Researcher: The surface in question is a stretch of helices, with neighbouring loops and strands, on an ABM domain-containing protein. The design is a 66-residue minibinder.

The target sequence, possibly one domain of the protein, is: MTAVAVLRARAGREAEMREQARSMVAASLAEPGCLSYRNYVDPDDPRAWVVVEEWETREAFEAHLASPHLARSLERTAELLDGPPELRVLTAAG

The starting binder is: MSLADIILELIISLPIAFFEFVREAQKNGKMSKKKRKKLWKGFMAGIKALIKLDQEEQKKEKEEKQ

Backbone model:
Amino acid sequence: MTAVAVLRARAGREAEMREQARSMVAASLAEPGCLSYRNYVDPDDPRAWVVVEEWETREAFEAHLASPHLARSLERTAELLDGPPELRVLTAAG
Amino acid sequence: MSLADIILELIISLPIAFFEFVREAQKNGKMSKKKRKKLWKGFMAGIKALIKLDQEEQKKEKEEKQ
């Protein structure tokens, strides 16, 4: 199961948002069923921070969405973002 | 589309709607950071309840195929 999350920083808050988003990597990788957790920047949108996540099972991904460390991260980034996080769940096309 | 798939879409979509509500209230100066954190915790509890429902629906689907 693949998830793609896009976080858009408020103008002038990019470095703070990136720091908070980067702090999620070790905690997420430690979760049961996390296969990978990678951050990307969009070269055409400096406010965008993209996270590509791979989860072994749907249950592992759902546990991540309900995790205390994710909730704390969302609380810390709420004032840093220019809107809500975008999230898409993907399956392999072939 | 299965009921479990619909529940998953709700789990994904509801934080977005709630985030917008909190941002609009904060933008107008009507909500402290302390109140926002309390509301966010309540909302995450609701998401956990939806996850439980999703798991129950997936279990039912597996039992029906046996």

Modeller: Every structure and outcome here is computed, and none reflects a measured affinity. Each candidate is compared with the incumbent, the best design so far. At first that is the starting binder, which the predictions cannot place reliably on the target.

Researcher: What comes of Glu20→Trp + Asp54→His, in the binder's first and second helices respectively?

Modeller: The predicted effect is negative, so neither is kept. The binder has no dependable placement before or after, leaving no contacts to explain the loss.

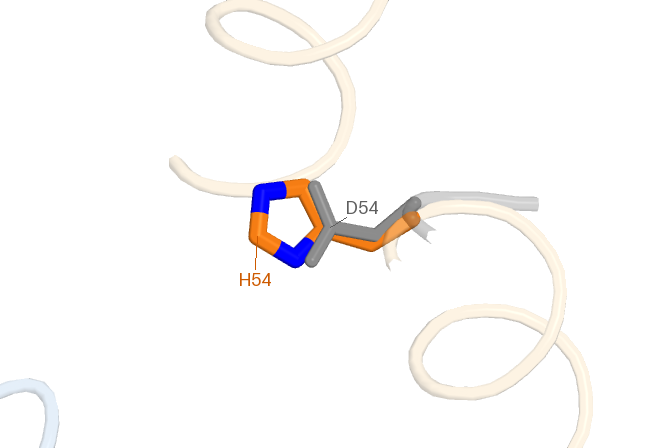
Asp54→His, with the old binder laid onto the new pose, shows the old side chain in gray and the new in orange, while target residues, blue in close-ups, are too distant to draw. These views use one predicted model apiece and draw its polar contacts as dashes; some don't hold up in repeat predictions, and the text doesn't count them.

Researcher: And Ile16→Val, in the first helix?

Modeller: Predicted binding is about the same, and Ile16 stays. The valine, one carbon smaller, is modelled against target Pro84, but that contact brings no clear advantage.

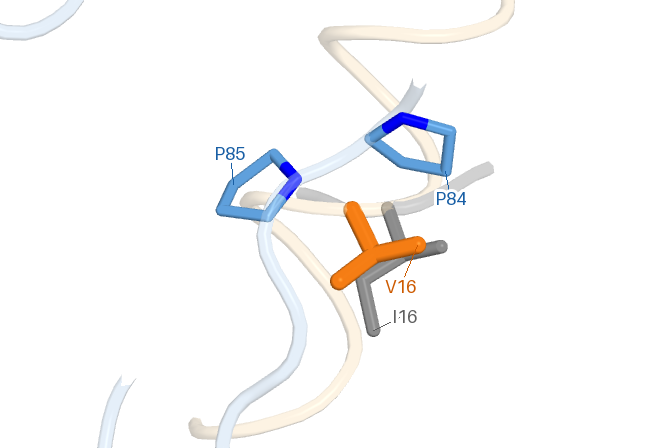
Ile16→Val is shown beside target Pro84 and Pro85.

Researcher: What about Phe19→Leu, a turn further along?

Modeller: It makes no real predicted difference and is dropped. Trading the aromatic ring for a branched aliphatic chain leaves the binder's position unresolved.

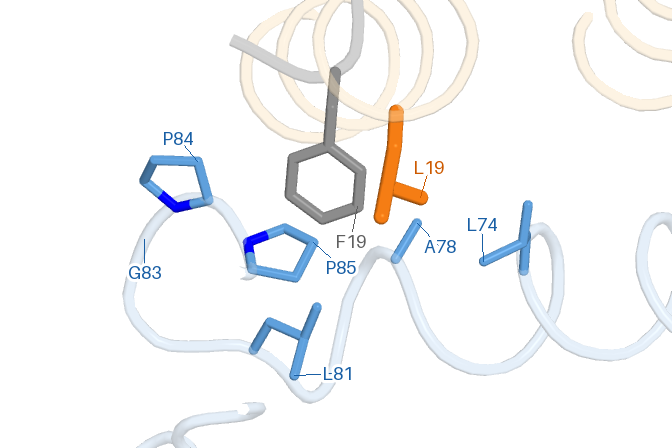
Phe19→Leu appears among target residues including Leu74, Ala78 and Pro85.

Researcher: How does Phe19→Val + Met44→Gln fare, with one substitution in each helix?

Modeller: It brings a large predicted gain and becomes the incumbent. The binder now has a defined position, with Val19 nestled against target Leu74, Ala78 and Pro85, and Gln44 hydrogen-bonded to the backbone of target Ala66. Compact valine may fit this nonpolar patch better than phenylalanine or leucine, while glutamine offers an amide that methionine lacks. They arrive together, so neither can take the credit alone.

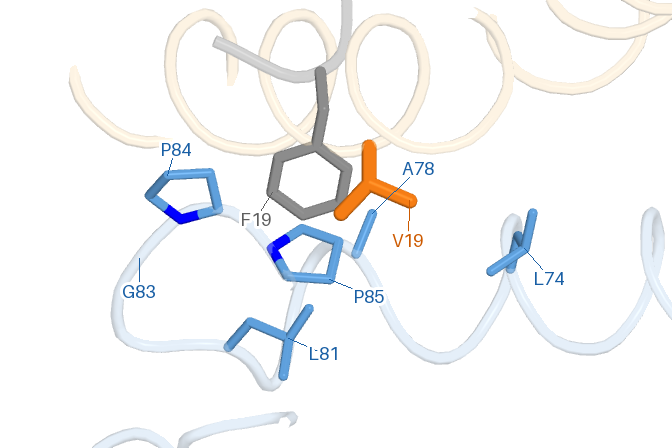
Phe19→Val is drawn with target Leu74, Ala78, Leu81 and Gly83 through Pro85.

Researcher: What does Trp40→Ile do in the second helix?

Modeller: It is predicted to boost binding and is carried forward. Tryptophan lies against target Ala71 and Leu74, whereas isoleucine meets target Glu75. Elsewhere, binder Phe43 reaches target Ala71, binder Arg23 reaches target Ala78, and binder Arg36 forms a salt bridge with target Glu75. Removing the bulky indole plausibly lets these neighbours settle closer.

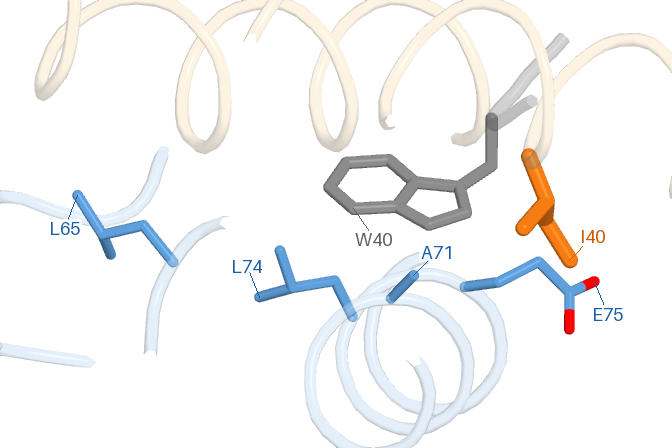
Trp40→Ile is shown with target Leu65, Ala71, Leu74 and Glu75.

Researcher: Further along that helix, what about Gln58→Met?

Modeller: The predicted effect is neutral, so glutamine stays. Binder Gln58 only grazes target Arg58, which happens to share its number. Methionine makes fuller contact with that arginine, but this apparently adds little.

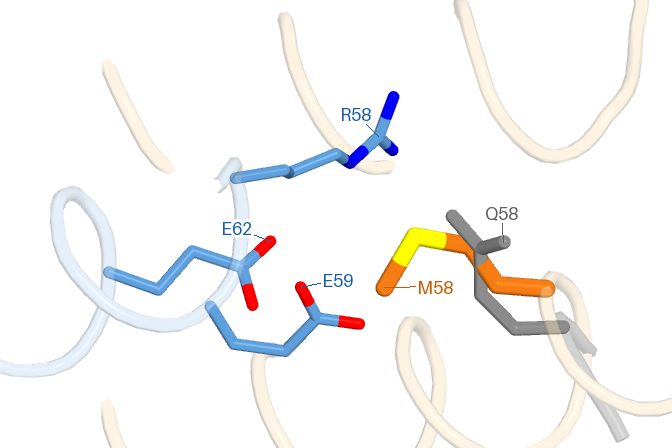
Binder Gln58→Met appears beside target Arg58, Glu59 and Glu62.

Researcher: And Gln58→Arg at the same binder position?

Modeller: Again predicted binding hardly moves, and the incumbent stands. The new arginine forms a salt bridge with target Glu59, but also rests against the like-charged target Arg58. Attraction and repulsion may roughly cancel.

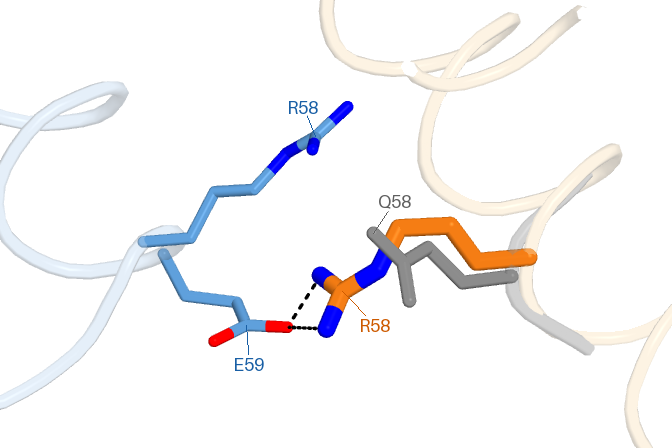
Binder Gln58→Arg is drawn with target Arg58 and Glu59.

Researcher: Back in the first helix, what happens with Ile16→Glu?

Modeller: This candidate is predicted to bind far worse and is discarded. In the incumbent, Ile16 touches Leu87 on a target strand. With glutamate, the binder can no longer be placed reliably. A carboxylate is costly to strip of water against a nonpolar surface, which could explain why this hurts when valine, in the starting design, is neutral.

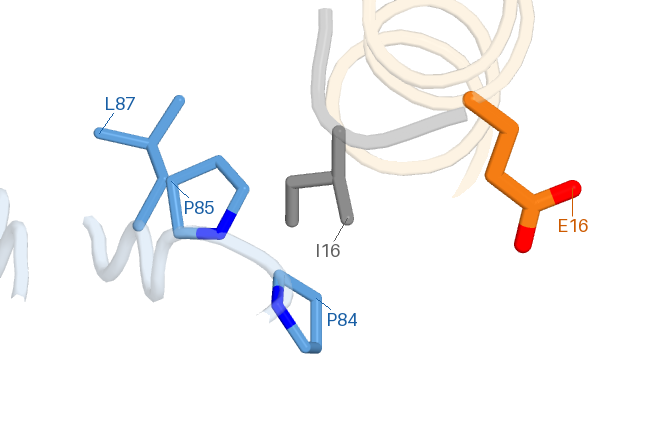
Ile16→Glu, with the variant laid onto the earlier design's pose, is shown near target Pro84, Pro85 and Leu87.

Researcher: How about Glu20→Asp + Ile40→Met?

Modeller: The pair gives a predicted loss and is not kept. Binder Glu20 leans on target Pro84, which the shorter aspartate scarcely reaches. Met40 keeps isoleucine's contact with target Glu75 and adds target Ala71, yet binder Arg23 loses its hydrogen bond to the backbone of target Leu81. A looser hold on that loop may be the cost, though the two substitutions cannot be separated.

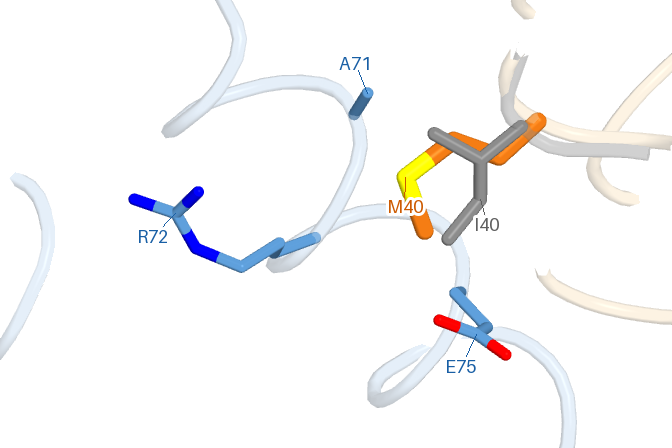
Ile40→Met appears with target Ala71, Arg72 and Glu75.

Researcher: What follows from Ile51→Val, in the second helix?

Modeller: Predicted binding is essentially unchanged, and Ile51 remains. Both side chains sit against target Glu62, so isoleucine's extra carbon seems dispensable here.

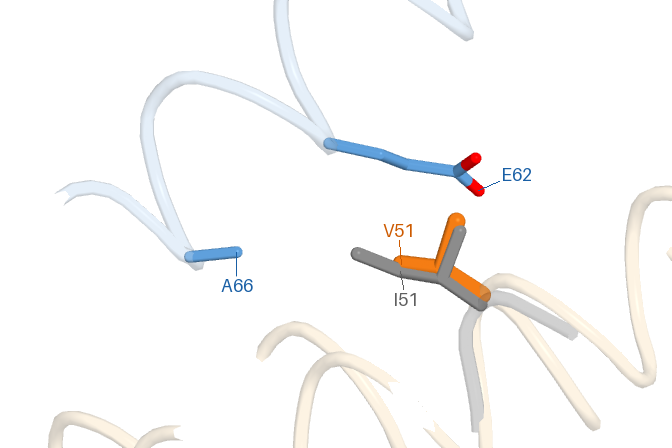
Ile51→Val is shown next to target Glu62 and Ala66.

Researcher: And Phe18→Arg, in the first?

Modeller: The predicted effect is strongly negative, so phenylalanine stays. Its ring covers target Leu74 and Glu75, while the arginine candidate has no trustworthy placement. Arginine might look like a partner for that glutamate, but the result suggests that a broad hydrophobic contact matters more at this spot.

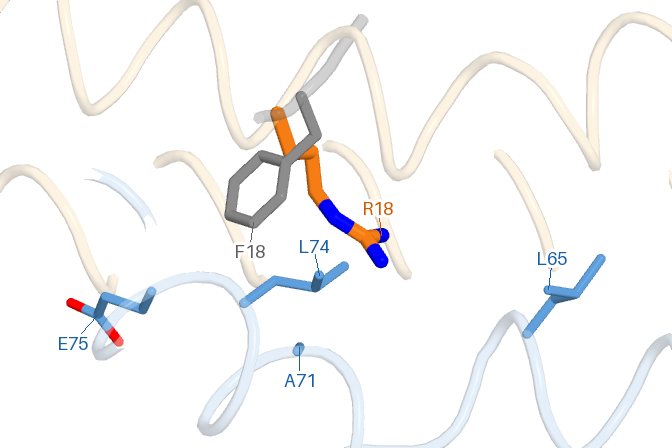
Phe18→Arg is drawn with target Leu65, Ala71, Leu74 and Glu75.

Researcher: What about Ala4→Ile + Val22→Ile, both in that helix?

Modeller: Together they are predicted to diminish binding sharply, and both are dropped. In the incumbent, the Ala4 backbone hydrogen-bonds to target Arg58, and Val22 meets target Ala78. With both side chains enlarged, the binder's position becomes uncertain. Crowding is a possible cause, at either site or both.

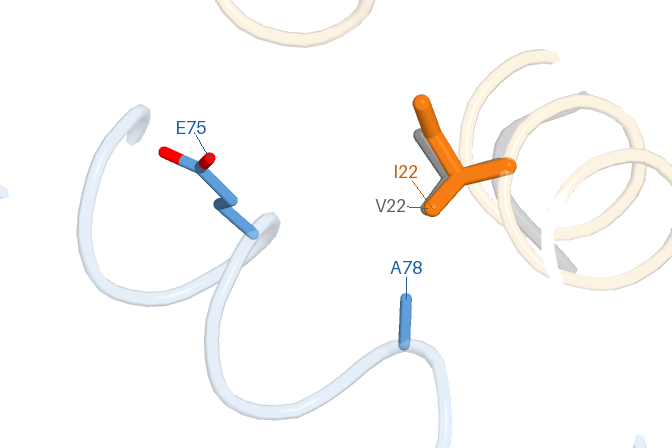
Val22→Ile appears beside target Glu75 and Ala78.

Researcher: How does Ala4→Leu + Ile47→Glu compare?

Modeller: That is a large predicted loss, and the incumbent holds. Ile47, in the binder's second helix, rests on target Leu65 and Ala66, whereas the candidate finds no clear seat. A charge would suit those nonpolar partners poorly. However, Ala4 is enlarged again, so glutamate cannot be singled out.

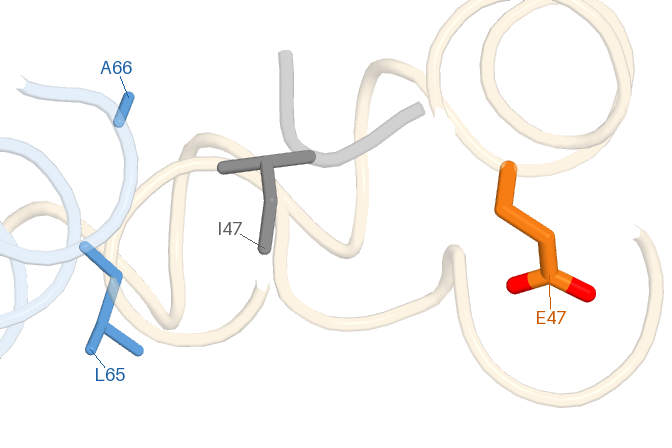
Ile47→Glu, with the variant laid onto the earlier design's pose, is shown by target Leu65 and Ala66.

Researcher: What does the charge reversal Arg23→Glu do in the first helix?

Modeller: It is predicted to bind worse, so Arg23 is retained. The arginine lies along target Ala78 and Gly83 and hydrogen-bonds to the backbone of target Leu81. Glutamate merely brushes target Arg10 and Leu81. Its side chain is shorter and cannot donate a hydrogen bond to a backbone carbonyl, which probably matters here.

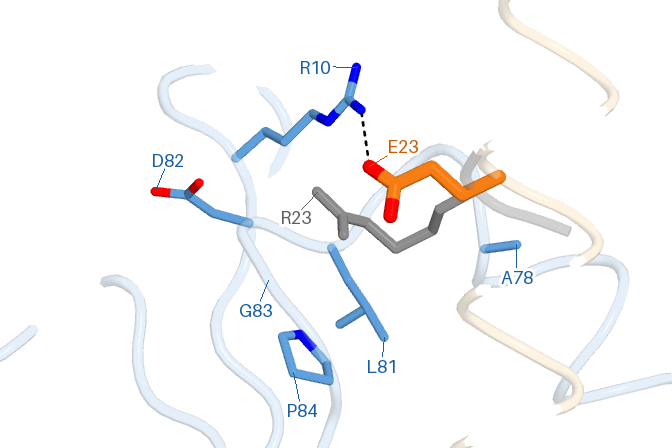
Arg23→Glu is drawn with target Arg10, Ala78 and Leu81 through Pro84.

Researcher: And Asp54→Thr, in the second helix?

Modeller: Its predicted effect is negative, and aspartate stays. Asp54 forms a salt bridge with target Arg58 despite lying near the like-charged target Glu62. Threonine hardly reaches either. Other contacts shift too: binder Asp5 picks up a bridge to target Arg58, among other gains, while binder Val19, Arg23 and Ile40 lose target Leu74, Ala78 and Glu75 respectively. The original bridge may help align the whole binder.

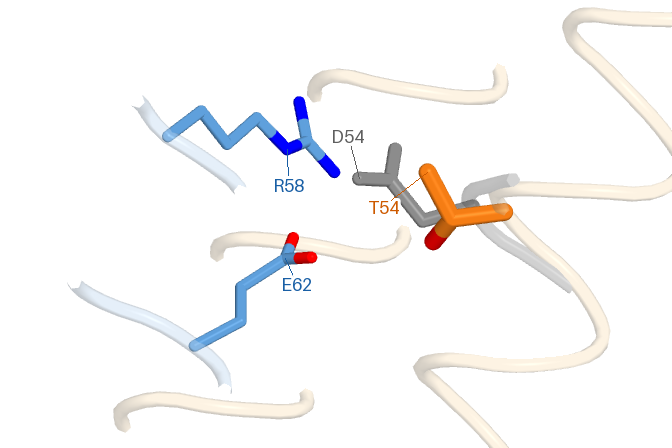
Asp54→Thr appears with target Arg58 and Glu62.

Researcher: What is the outcome of Ile16→Tyr + Glu20→Trp?

Modeller: They are predicted to diminish binding and are left behind. Binder position 16 trades target Leu87 for Pro84, and Trp20 only skims that proline, where Glu20 makes fuller contact. Large rings seem a poor match for this loop and strand, although neither substitution is tested alone.

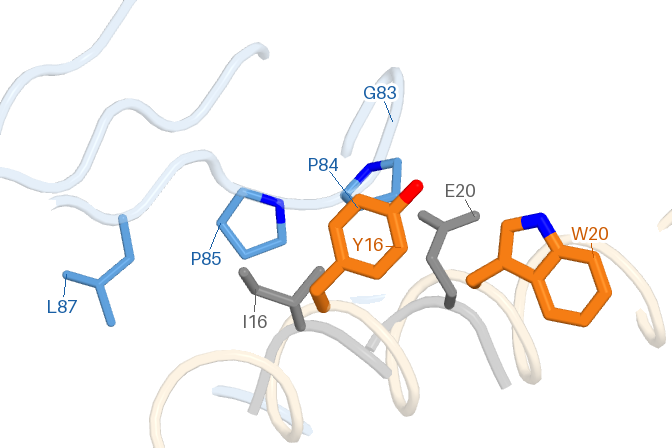
Ile16→Tyr + Glu20→Trp is shown with target Gly83, Pro84, Pro85 and Leu87.

Researcher: How about Leu8→Arg + Gln44→Phe, one in each helix?

Modeller: The candidate is predicted to bind much worse, and neither is adopted. In the incumbent, Leu8 contacts target Arg58 and Gln44 contacts target Ala71. After the change, no convincing arrangement emerges. Binder Arg8 could repel the target arginine, and Phe44 is bulky and lacks glutamine's hydrogen-bonding amide, so either could be responsible.

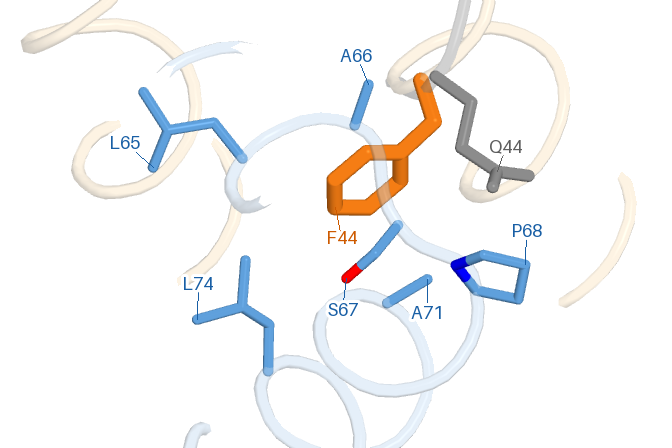
Gln44→Phe is drawn with target Leu65 through Pro68, Ala71 and Leu74.

Researcher: What happens with Leu8→Phe?

Modeller: The predicted effect is positive, making this the incumbent. Leucine touches only target Arg58, while phenylalanine also reaches target Met1, Phe61, Glu62 and Val89. The ring appears to fill a partly hydrophobic space between the target's helix and strands. Binder Asp5 also gains a salt bridge with target Arg58, though binder Ile12 gives up its contact with target Phe61.

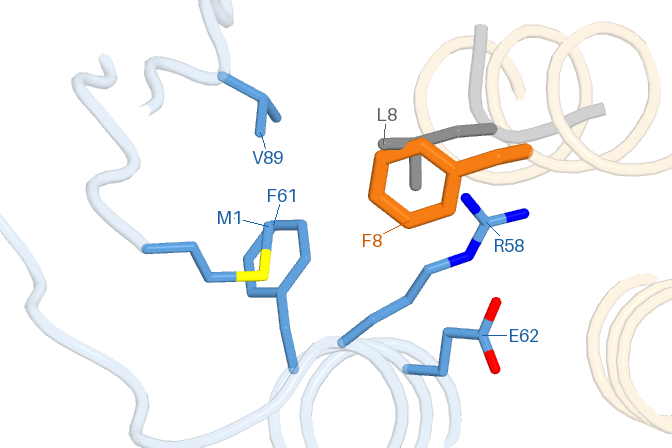
Leu8→Phe appears among target Met1, Arg58, Phe61, Glu62 and Val89.

Researcher: And Lys38→Glu, in the second helix?

Modeller: Predicted binding stays level, and Lys38 is kept. Neither side chain makes lasting contact with the target, which probably explains why even a reversed charge matters so little.

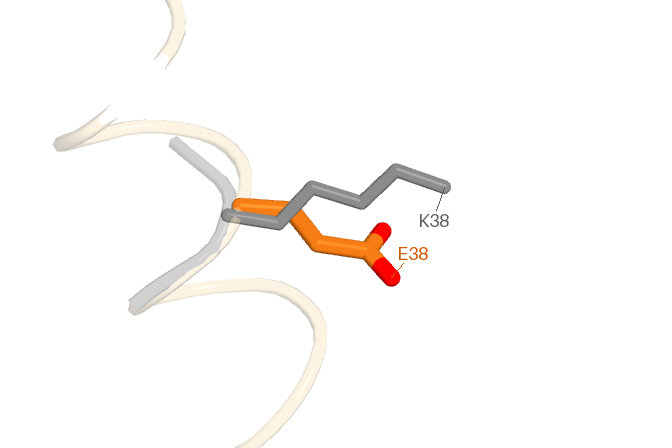
Lys38→Glu is shown with no target residue near enough to draw.

Researcher: Which design comes out best overall?

Modeller: The one carrying Leu8→Phe + Phe19→Val + Trp40→Ile + Met44→Gln. It is predicted to bind far better than the start, and its interface is modelled with confidence.

Its sequence is: MSLADIIFELIISLPIAFVEFVREAQKNGKMSKKKRKKLIKGFQAGIKALIKLDQEEQKKEKEEKQ

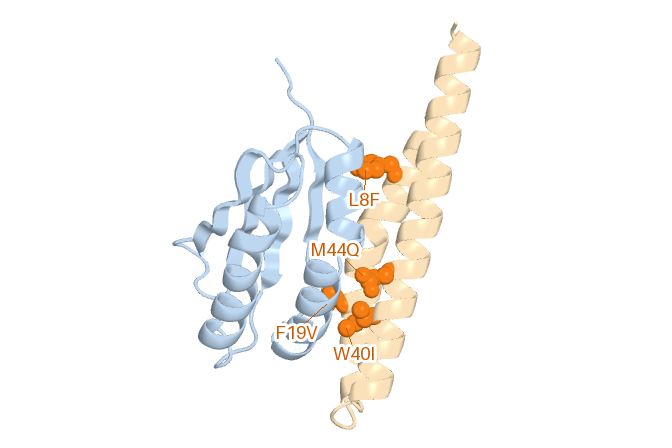
The whole final complex shows the target in pale blue and the binder in pale orange, with side chains that differ from the start as orange spheres.

Researcher: So what does this target want from a binder?

Modeller: The predictions favor a hydrophobic face with side chains sized to each site. On the binder's first helix, that means an aromatic ring at position 8 by target Phe61 and Val89, and another at 18 over target Leu74. Branched aliphatic residues suit position 16, by target Leu87, and positions 19 and 22, around target Ala78. On the second helix, isoleucine is preferred to tryptophan at 40, Phe43 meets target Ala71 and Leu74, and Ile47 covers target Leu65 and Ala66.

Polar contacts frame that face. Binder Arg23 and Gln44 hydrogen-bond to the target backbone at Leu81 and Ala66 respectively, although Gln44 is only seen to help in company with Val19. Binder Asp5 and Asp54 pair with target Arg58, and binder Arg36 with target Glu75.

The predictions disfavor glutamate at binder position 16 and arginine at 18, both charges in hydrophobic sites, as well as reversing the charge of Arg23 or losing the Asp54 salt bridge. Extra bulk at 4, 16, 20, 22 or 44, charge at 8 or 47, and Asp20 with Met40 are suspect, but only on the evidence of paired substitutions. Binder positions 38, 51 and 58 tolerate the changes tried, with no predicted gain.